# Mutations in a minibinder against a Clostridium phage tail terminator protein

The target was a phage tail terminator protein from Clostridium.

Target sequence: MSILALAELISDMVGHQVYALSFPEYSEDEAVKLEITSGVQEAGGVDDFNIQLIVRASHPARTEKICIDIIENLDKKTNRIFDSGKCQMILAKAEAPQPYYMGQAENGAFLMSVDFRLLTTTLT

Starting binder sequence: HITVLEFLEGGKGITIDILNEIASLLAETLKSEGNPKLSKLVKELAKEFTELAKEDPEEAIEAHILFLIQIIPNNPTPEIMEKLNKLANELH

This is the structural model for those sequences.
């Protein structure tokens, strides 16, 4: 599964630009990044991932708002084809009902995360 | 007369309860054949799809079918296929 393709899918679903693995070199007040925190390939051809979306913004209320938008648009969503038709998202499920506060970045920006369980398959 | 895959792909009136019967039999058979991790996954997802069905039953049914259509052909032991095909004919 391509993390770039997954970031693109999630960006389209949640309406915020999602970057794979790292925040952009240039300074944006608001940014979202995607990390895959764990993954197990099941014997049944379904992959079971834990993913983390980390939101950065200059105000904690705005950081939380973006996290809530992500949850509302990704939680309990099913059946999305991505990676140029090679992959299918079967189910995305939020691990918790609320964002997790991660603290402040060195520049003072507020960081929050939302964690999801993500079930995917390779299409044949 | 009909396979479980043909039933899942073309069956009319498939409900979440019907899919849970198929999932339960699959999970039990997987466990008895020494695949308890996949058995547990099948059970967990049946529970998740049941919860999803409270909010959006048609989406939950579709997702449950898509999951089963992936899992069953990747675990096609004779016992699994015999039991699931028999159940599909009883439900058809």

Nothing was measured in the lab; the structures and outcomes are all computed predictions.

1. Glu55→His changed a residue on binder helix 3 that formed a salt bridge with target Lys76. With the mutation in place, predicted binding was about the same as for the starting design, which remained the reference. The histidine only grazed Lys76, so the salt bridge probably contributed little.

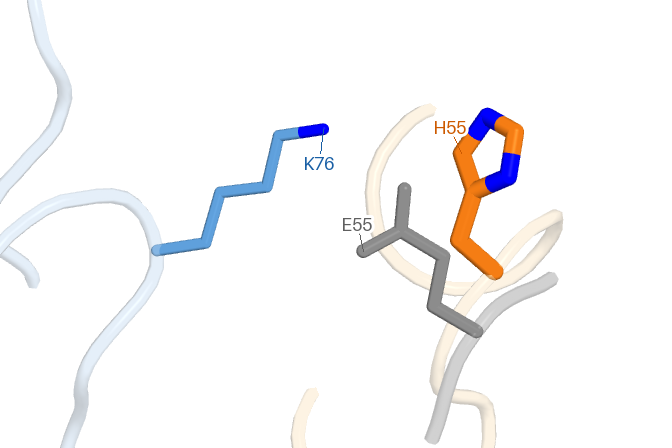
Glu55→His beside target Lys76, with the old side chain gray, the new one orange and the target residue blue. Dashes in these pictures mark polar contacts in a single prediction; the text goes by what most predictions agree on, which may be fewer bonds.

2. Leu52→Ser, also on helix 3, replaced a leucine lying against target Lys76. When it was introduced, modelled binding declined, and the leucine stayed. The variant could not be placed reliably, but a small polar serine would presumably fail to cover the nonpolar stem of the lysine.

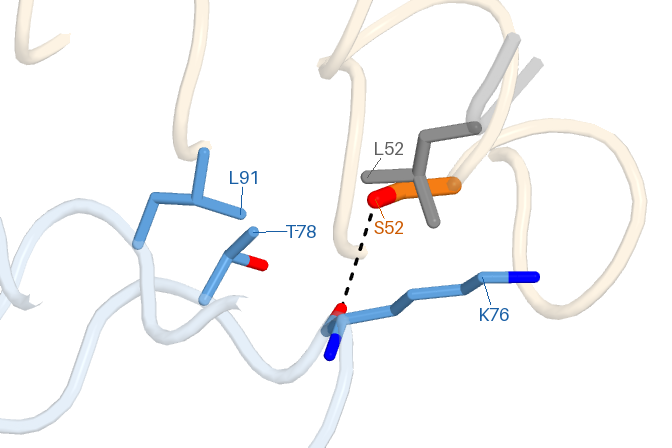
Leu52→Ser with target Lys76, Thr78 and Leu91.

3. Glu48→Gln neutralized a helix 3 side chain that leaned on target Lys93 and paired with its charge. Judged against the reference, it made no real difference to predicted binding and was set aside. The glutamine just brushed target Leu91 and Arg117, while binder Leu38 picked up target Ala43 and binder Leu41 left target Glu42. This salt bridge, too, seemed dispensable.

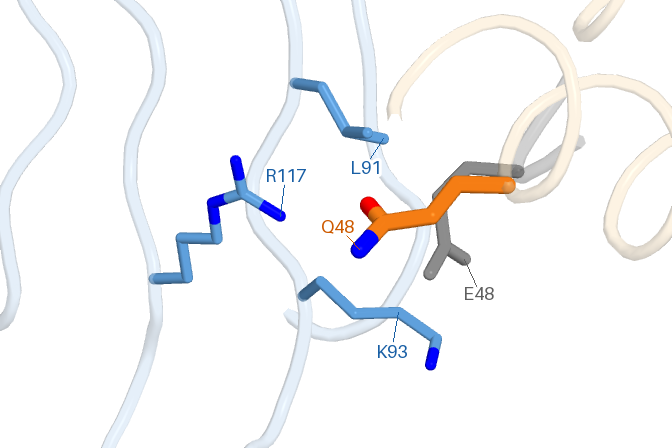
Glu48→Gln with target Leu91, Lys93 and Arg117.

4. Ala63→Trp enlarged a helix 4 residue whose methyl group rested on target Thr78. The computed outcome was a large loss relative to the reference, and the alanine was retained. No dependable pose emerged; most likely there was no room for an indole so close to the target strand.

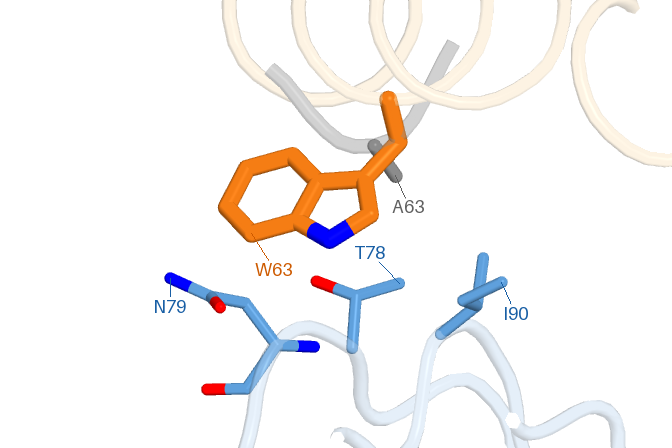
Ala63→Trp with target Thr78, Asn79 and Ile90.

5. Leu41→Phe put an aromatic ring on helix 3 where the leucine had touched target Glu42. Bearing this mutation, the binder was predicted to bind far more strongly, and it became the reference. The ring lay across target Ala43, Val46 and Asp48. Binder Leu38, Phe49 and Leu66 gained contacts with target Ala43, Leu91 and Ile90, respectively, although binder Asn74 lost its hydrogen bond to the backbone of target Gly44. The broader side chain probably fitted this partly nonpolar patch better and helped seat both helices.

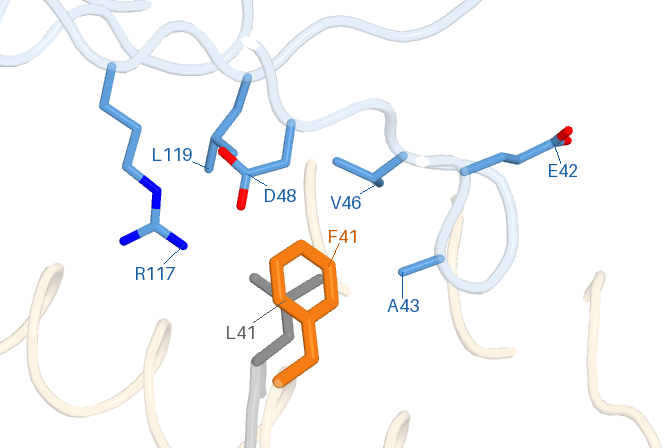
Leu41→Phe with target Glu42, Ala43, Val46 and Asp48.

6. Leu45→Lys changed the residue one turn along helix 3, which sat against target Leu119. Predicted binding was sharply down, so the reference stood. The pose was too uncertain to read contacts from, but the mutation likely put a charge into a hydrophobic contact, near the positive charge of target Arg117.

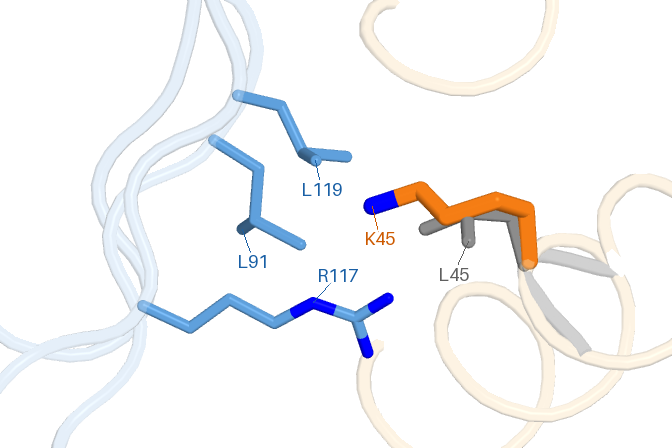
Leu45→Lys laid onto the earlier design's pose, with target Leu91, Arg117 and Leu119.

7. Ala63→Glu altered the helix 4 alanine that had met target Thr78 in the starting design. With glutamate there, modelled binding was far weaker than for the reference, and the mutation was dropped. Again the binder could not be placed with confidence. Since an aromatic and an acid both fared badly, limited space was the simplest explanation, perhaps compounded here by burial of a charge.

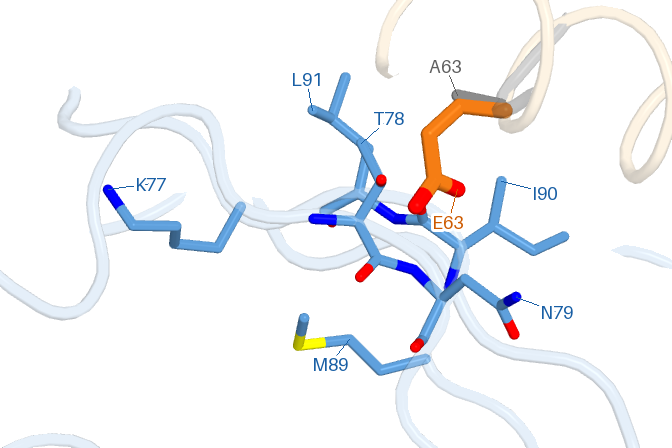
Ala63→Glu laid onto the earlier design's pose, with target Thr78, Asn79, Ile90 and Leu91.

8. Asn74→Tyr replaced the residue at the end of helix 4, in contact with target Gly44. On its introduction into the reference, predicted binding declined, and it was not kept. The tyrosine reached both Gly44 and Gly45 in the target loop, so the contacts did not explain the loss.

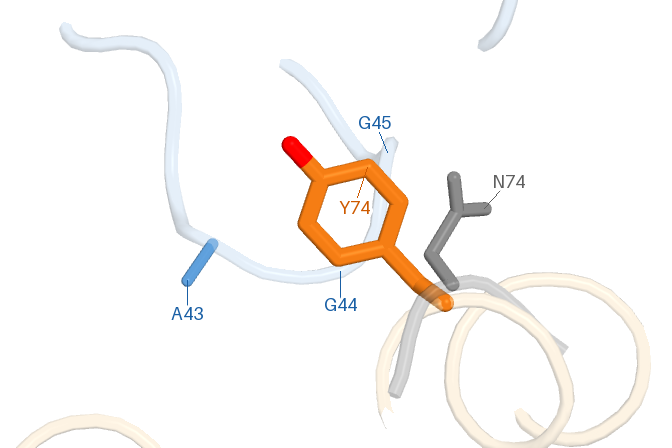
Asn74→Tyr with target Ala43, Gly44 and Gly45.

9. Leu66→Phe changed a helix 4 leucine nestled among target Asn79, Gln88 and Ile90. Compared with the reference, it greatly diminished computed binding and was discarded. The phenylalanine kept only the Asn79 contact, suggesting that a flat, rigid ring could not enter the space the branched leucine had filled.

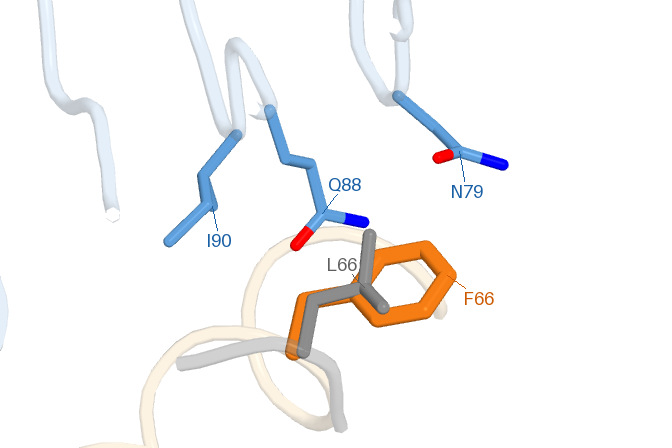
Leu66→Phe with target Asn79, Gln88 and Ile90.

10. Pro73→Lys, late in helix 4, replaced a residue with no persistent target contact. The predicted outcome was a gain, and this variant became the reference. The lysine made no lasting contact either. Elsewhere, binder Glu62 gained a hydrogen bond to target Thr78 and binder Asn74 reached target Gly45, while binder Gln70 and Ile71 came away from target Val46. The benefit was presumably indirect: proline constrains the backbone and lacks an amide hydrogen, so replacing it may have let the helix end settle differently.

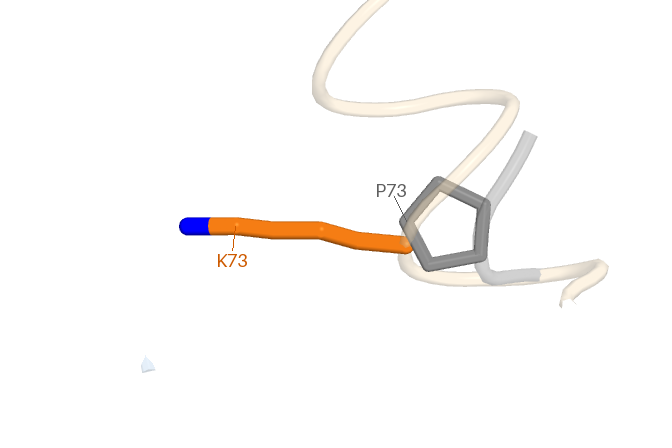
Pro73→Lys, with no target residue close enough to be drawn.

11. Asn74→His changed the neighboring residue, which by now touched target Gly44 and Gly45. Carrying histidine, the binder was expected to bind more strongly, and it took over as the reference. His74 kept both glycine contacts and added target Thr124. Binder Asp56 formed a salt bridge with target Lys76, binder Ile71 regained target Val46, and binder Asn75 hydrogen-bonded to the backbone of target Gly44. Binder Glu59 and Gln70 lost their hydrogen bonds to target Thr78 and Thr121, respectively. The compact imidazole may have fitted between the target's glycine loop and C-terminus better than tyrosine, though tyrosine was tried with Pro73 still present.

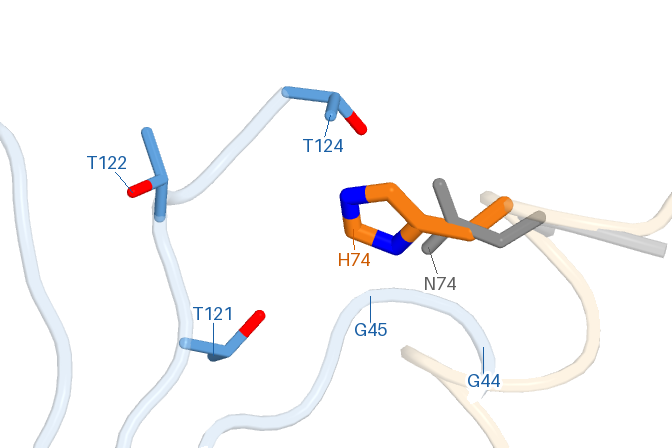
Asn74→His with target Gly44, Gly45, Thr121, Thr122 and Thr124.

12. Glu62→Tyr replaced a helix 4 glutamate that hydrogen-bonded to target Thr78 and Asn79. In this round predicted binding was steeply down, and the glutamate stayed. Tyrosine still touched and bonded to Asn79 but lost Thr78. The links just gained by binder Asp56 and Asn75 disappeared, while the hydrogen bonds from binder Glu59 and Gln70 returned. A carboxylate could apparently bridge the two target residues in a way that a bulky phenol could not.

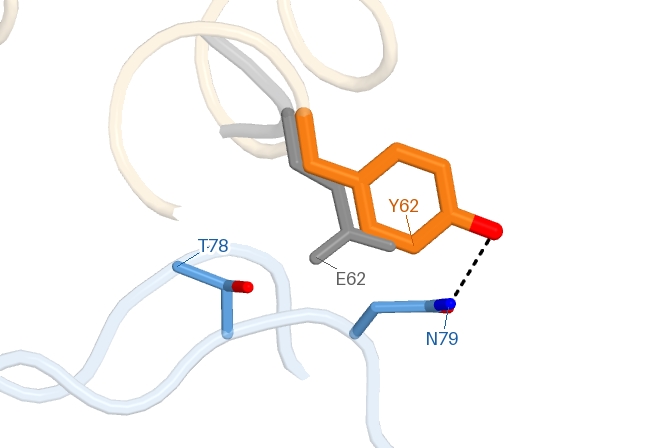
Glu62→Tyr with target Thr78 and Asn79.

13. Gln70→Ala shortened a helix 4 side chain that rested against target Thr121. With alanine in place, computed binding was stronger than for the reference, and the mutation was carried forward. Ala70 still touched Thr121, and binder His74 now hydrogen-bonded to that threonine. Trimming the glutamine probably made room for the histidine one turn away.

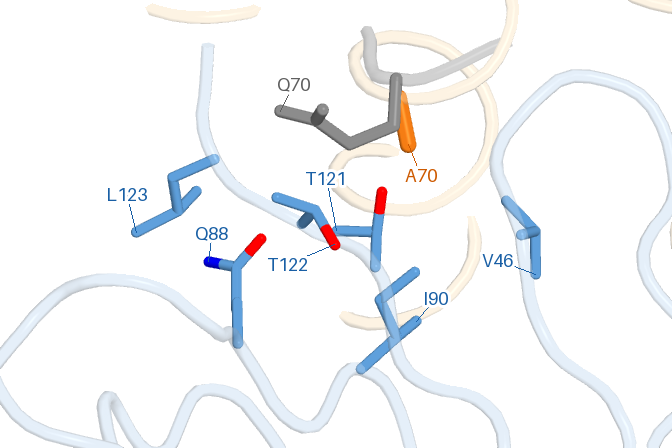
Gln70→Ala with target Val46, Gln88, Ile90 and Thr121.

14. Leu52→Phe enlarged the helix 3 residue lying against target Lys76 and Leu91. When it entered the reference, predicted binding held steady, and the leucine was retained. The ring kept both contacts, though binder Leu45 lost touch with target Leu119. Taken with the serine result, this suggested that the site needed nonpolar bulk and that leucine supplied enough.

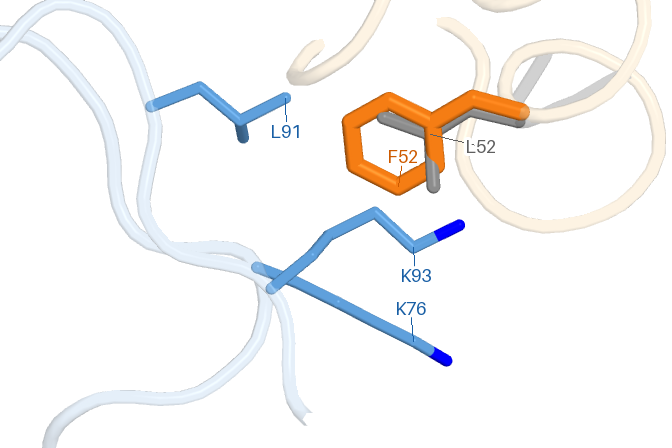
Leu52→Phe with target Lys76, Leu91 and Lys93.

15. Phe41→Tyr added a hydroxyl to the helix 3 ring covering target Ala43, Val46 and Asp48. Set against the reference, it left modelled binding essentially unchanged and was not adopted. Tyrosine kept Ala43 and Asp48 and hydrogen-bonded to the latter, but it gave up Val46, and binder Leu45 lost target Leu119. The new bond may simply have offset the lost packing.

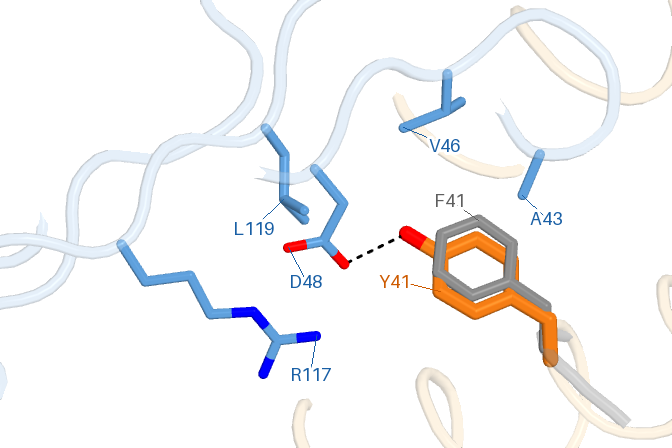
Phe41→Tyr with target Ala43, Val46, Asp48 and Leu119.

16. Asp56→Tyr, in the loop between helices 3 and 4, replaced an aspartate that lay against target Lys76 and formed a salt bridge with it. The predicted outcome was a wash, leaving the reference as it was. Tyrosine still rested on the lysine, while binder Glu62 lost its hydrogen bond to target Asn79. As in round 1, pairing with the charge of Lys76 appeared to be optional.

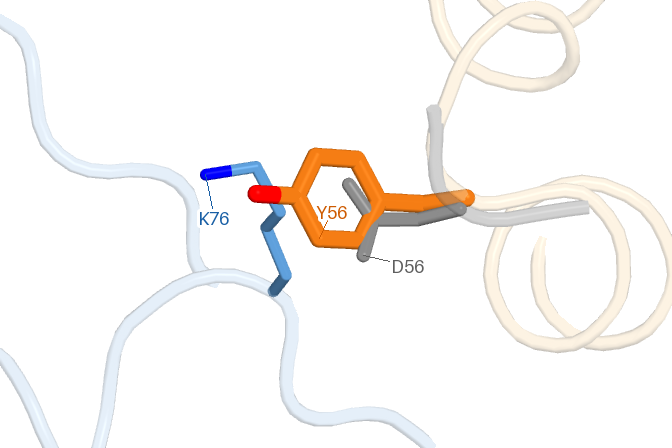
Asp56→Tyr with target Lys76.

The best design overall came from round 13. It carried Leu41→Phe, Gln70→Ala, Pro73→Lys and Asn74→His, had a confidently modelled interface, and was predicted to bind far better than the start.

Final binder sequence: HITVLEFLEGGKGITIDILNEIASLLAETLKSEGNPKLSKFVKELAKEFTELAKEDPEEAIEAHILFLIAIIKHNPTPEIMEKLNKLANELH

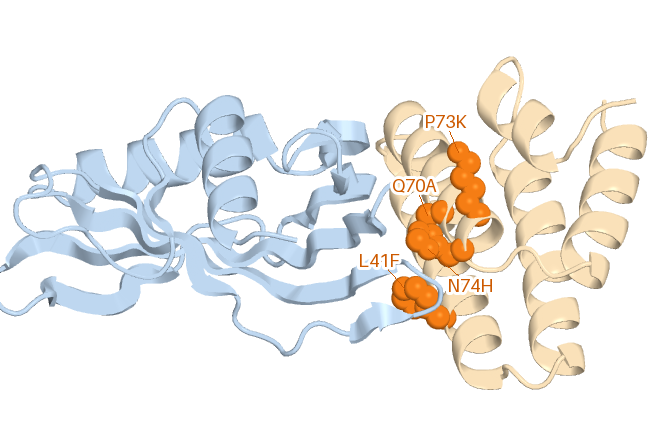
The whole final complex, with the target pale blue, the binder pale orange and the side chains that differ from the start as orange spheres.

Against this target, the predictions favored two helices presenting a mostly nonpolar face to the strands and the Gly44–Gly45 loop. On binder helix 3, that meant an aromatic ring at 41 over target Ala43, Val46 and Asp48, leucine at 45 against target Leu119, and leucine or phenylalanine at 52 against target Lys76 and Leu91. Binder Leu38, Phe49, Phe67 and Ile71 added to the nonpolar face of the two helices but were never varied.

On helix 4, the predictions favored glutamate at 62 to bond with target Thr78 and Asn79, small alanines at 63 and 70, and leucine at 66 among target Asn79, Gln88 and Ile90. They also preferred lysine to proline at 73, and histidine at 74, where it finally hydrogen-bonded to target Thr121 and the backbone of Thr122. The salt bridges tested at binder positions 48, 55 and 56 seemed individually expendable. The choices to avoid were a positive charge at 45, a small polar residue at 52, bulk or charge at 63, phenylalanine at 66, and tyrosine at 62 or, at least beside Pro73, at 74.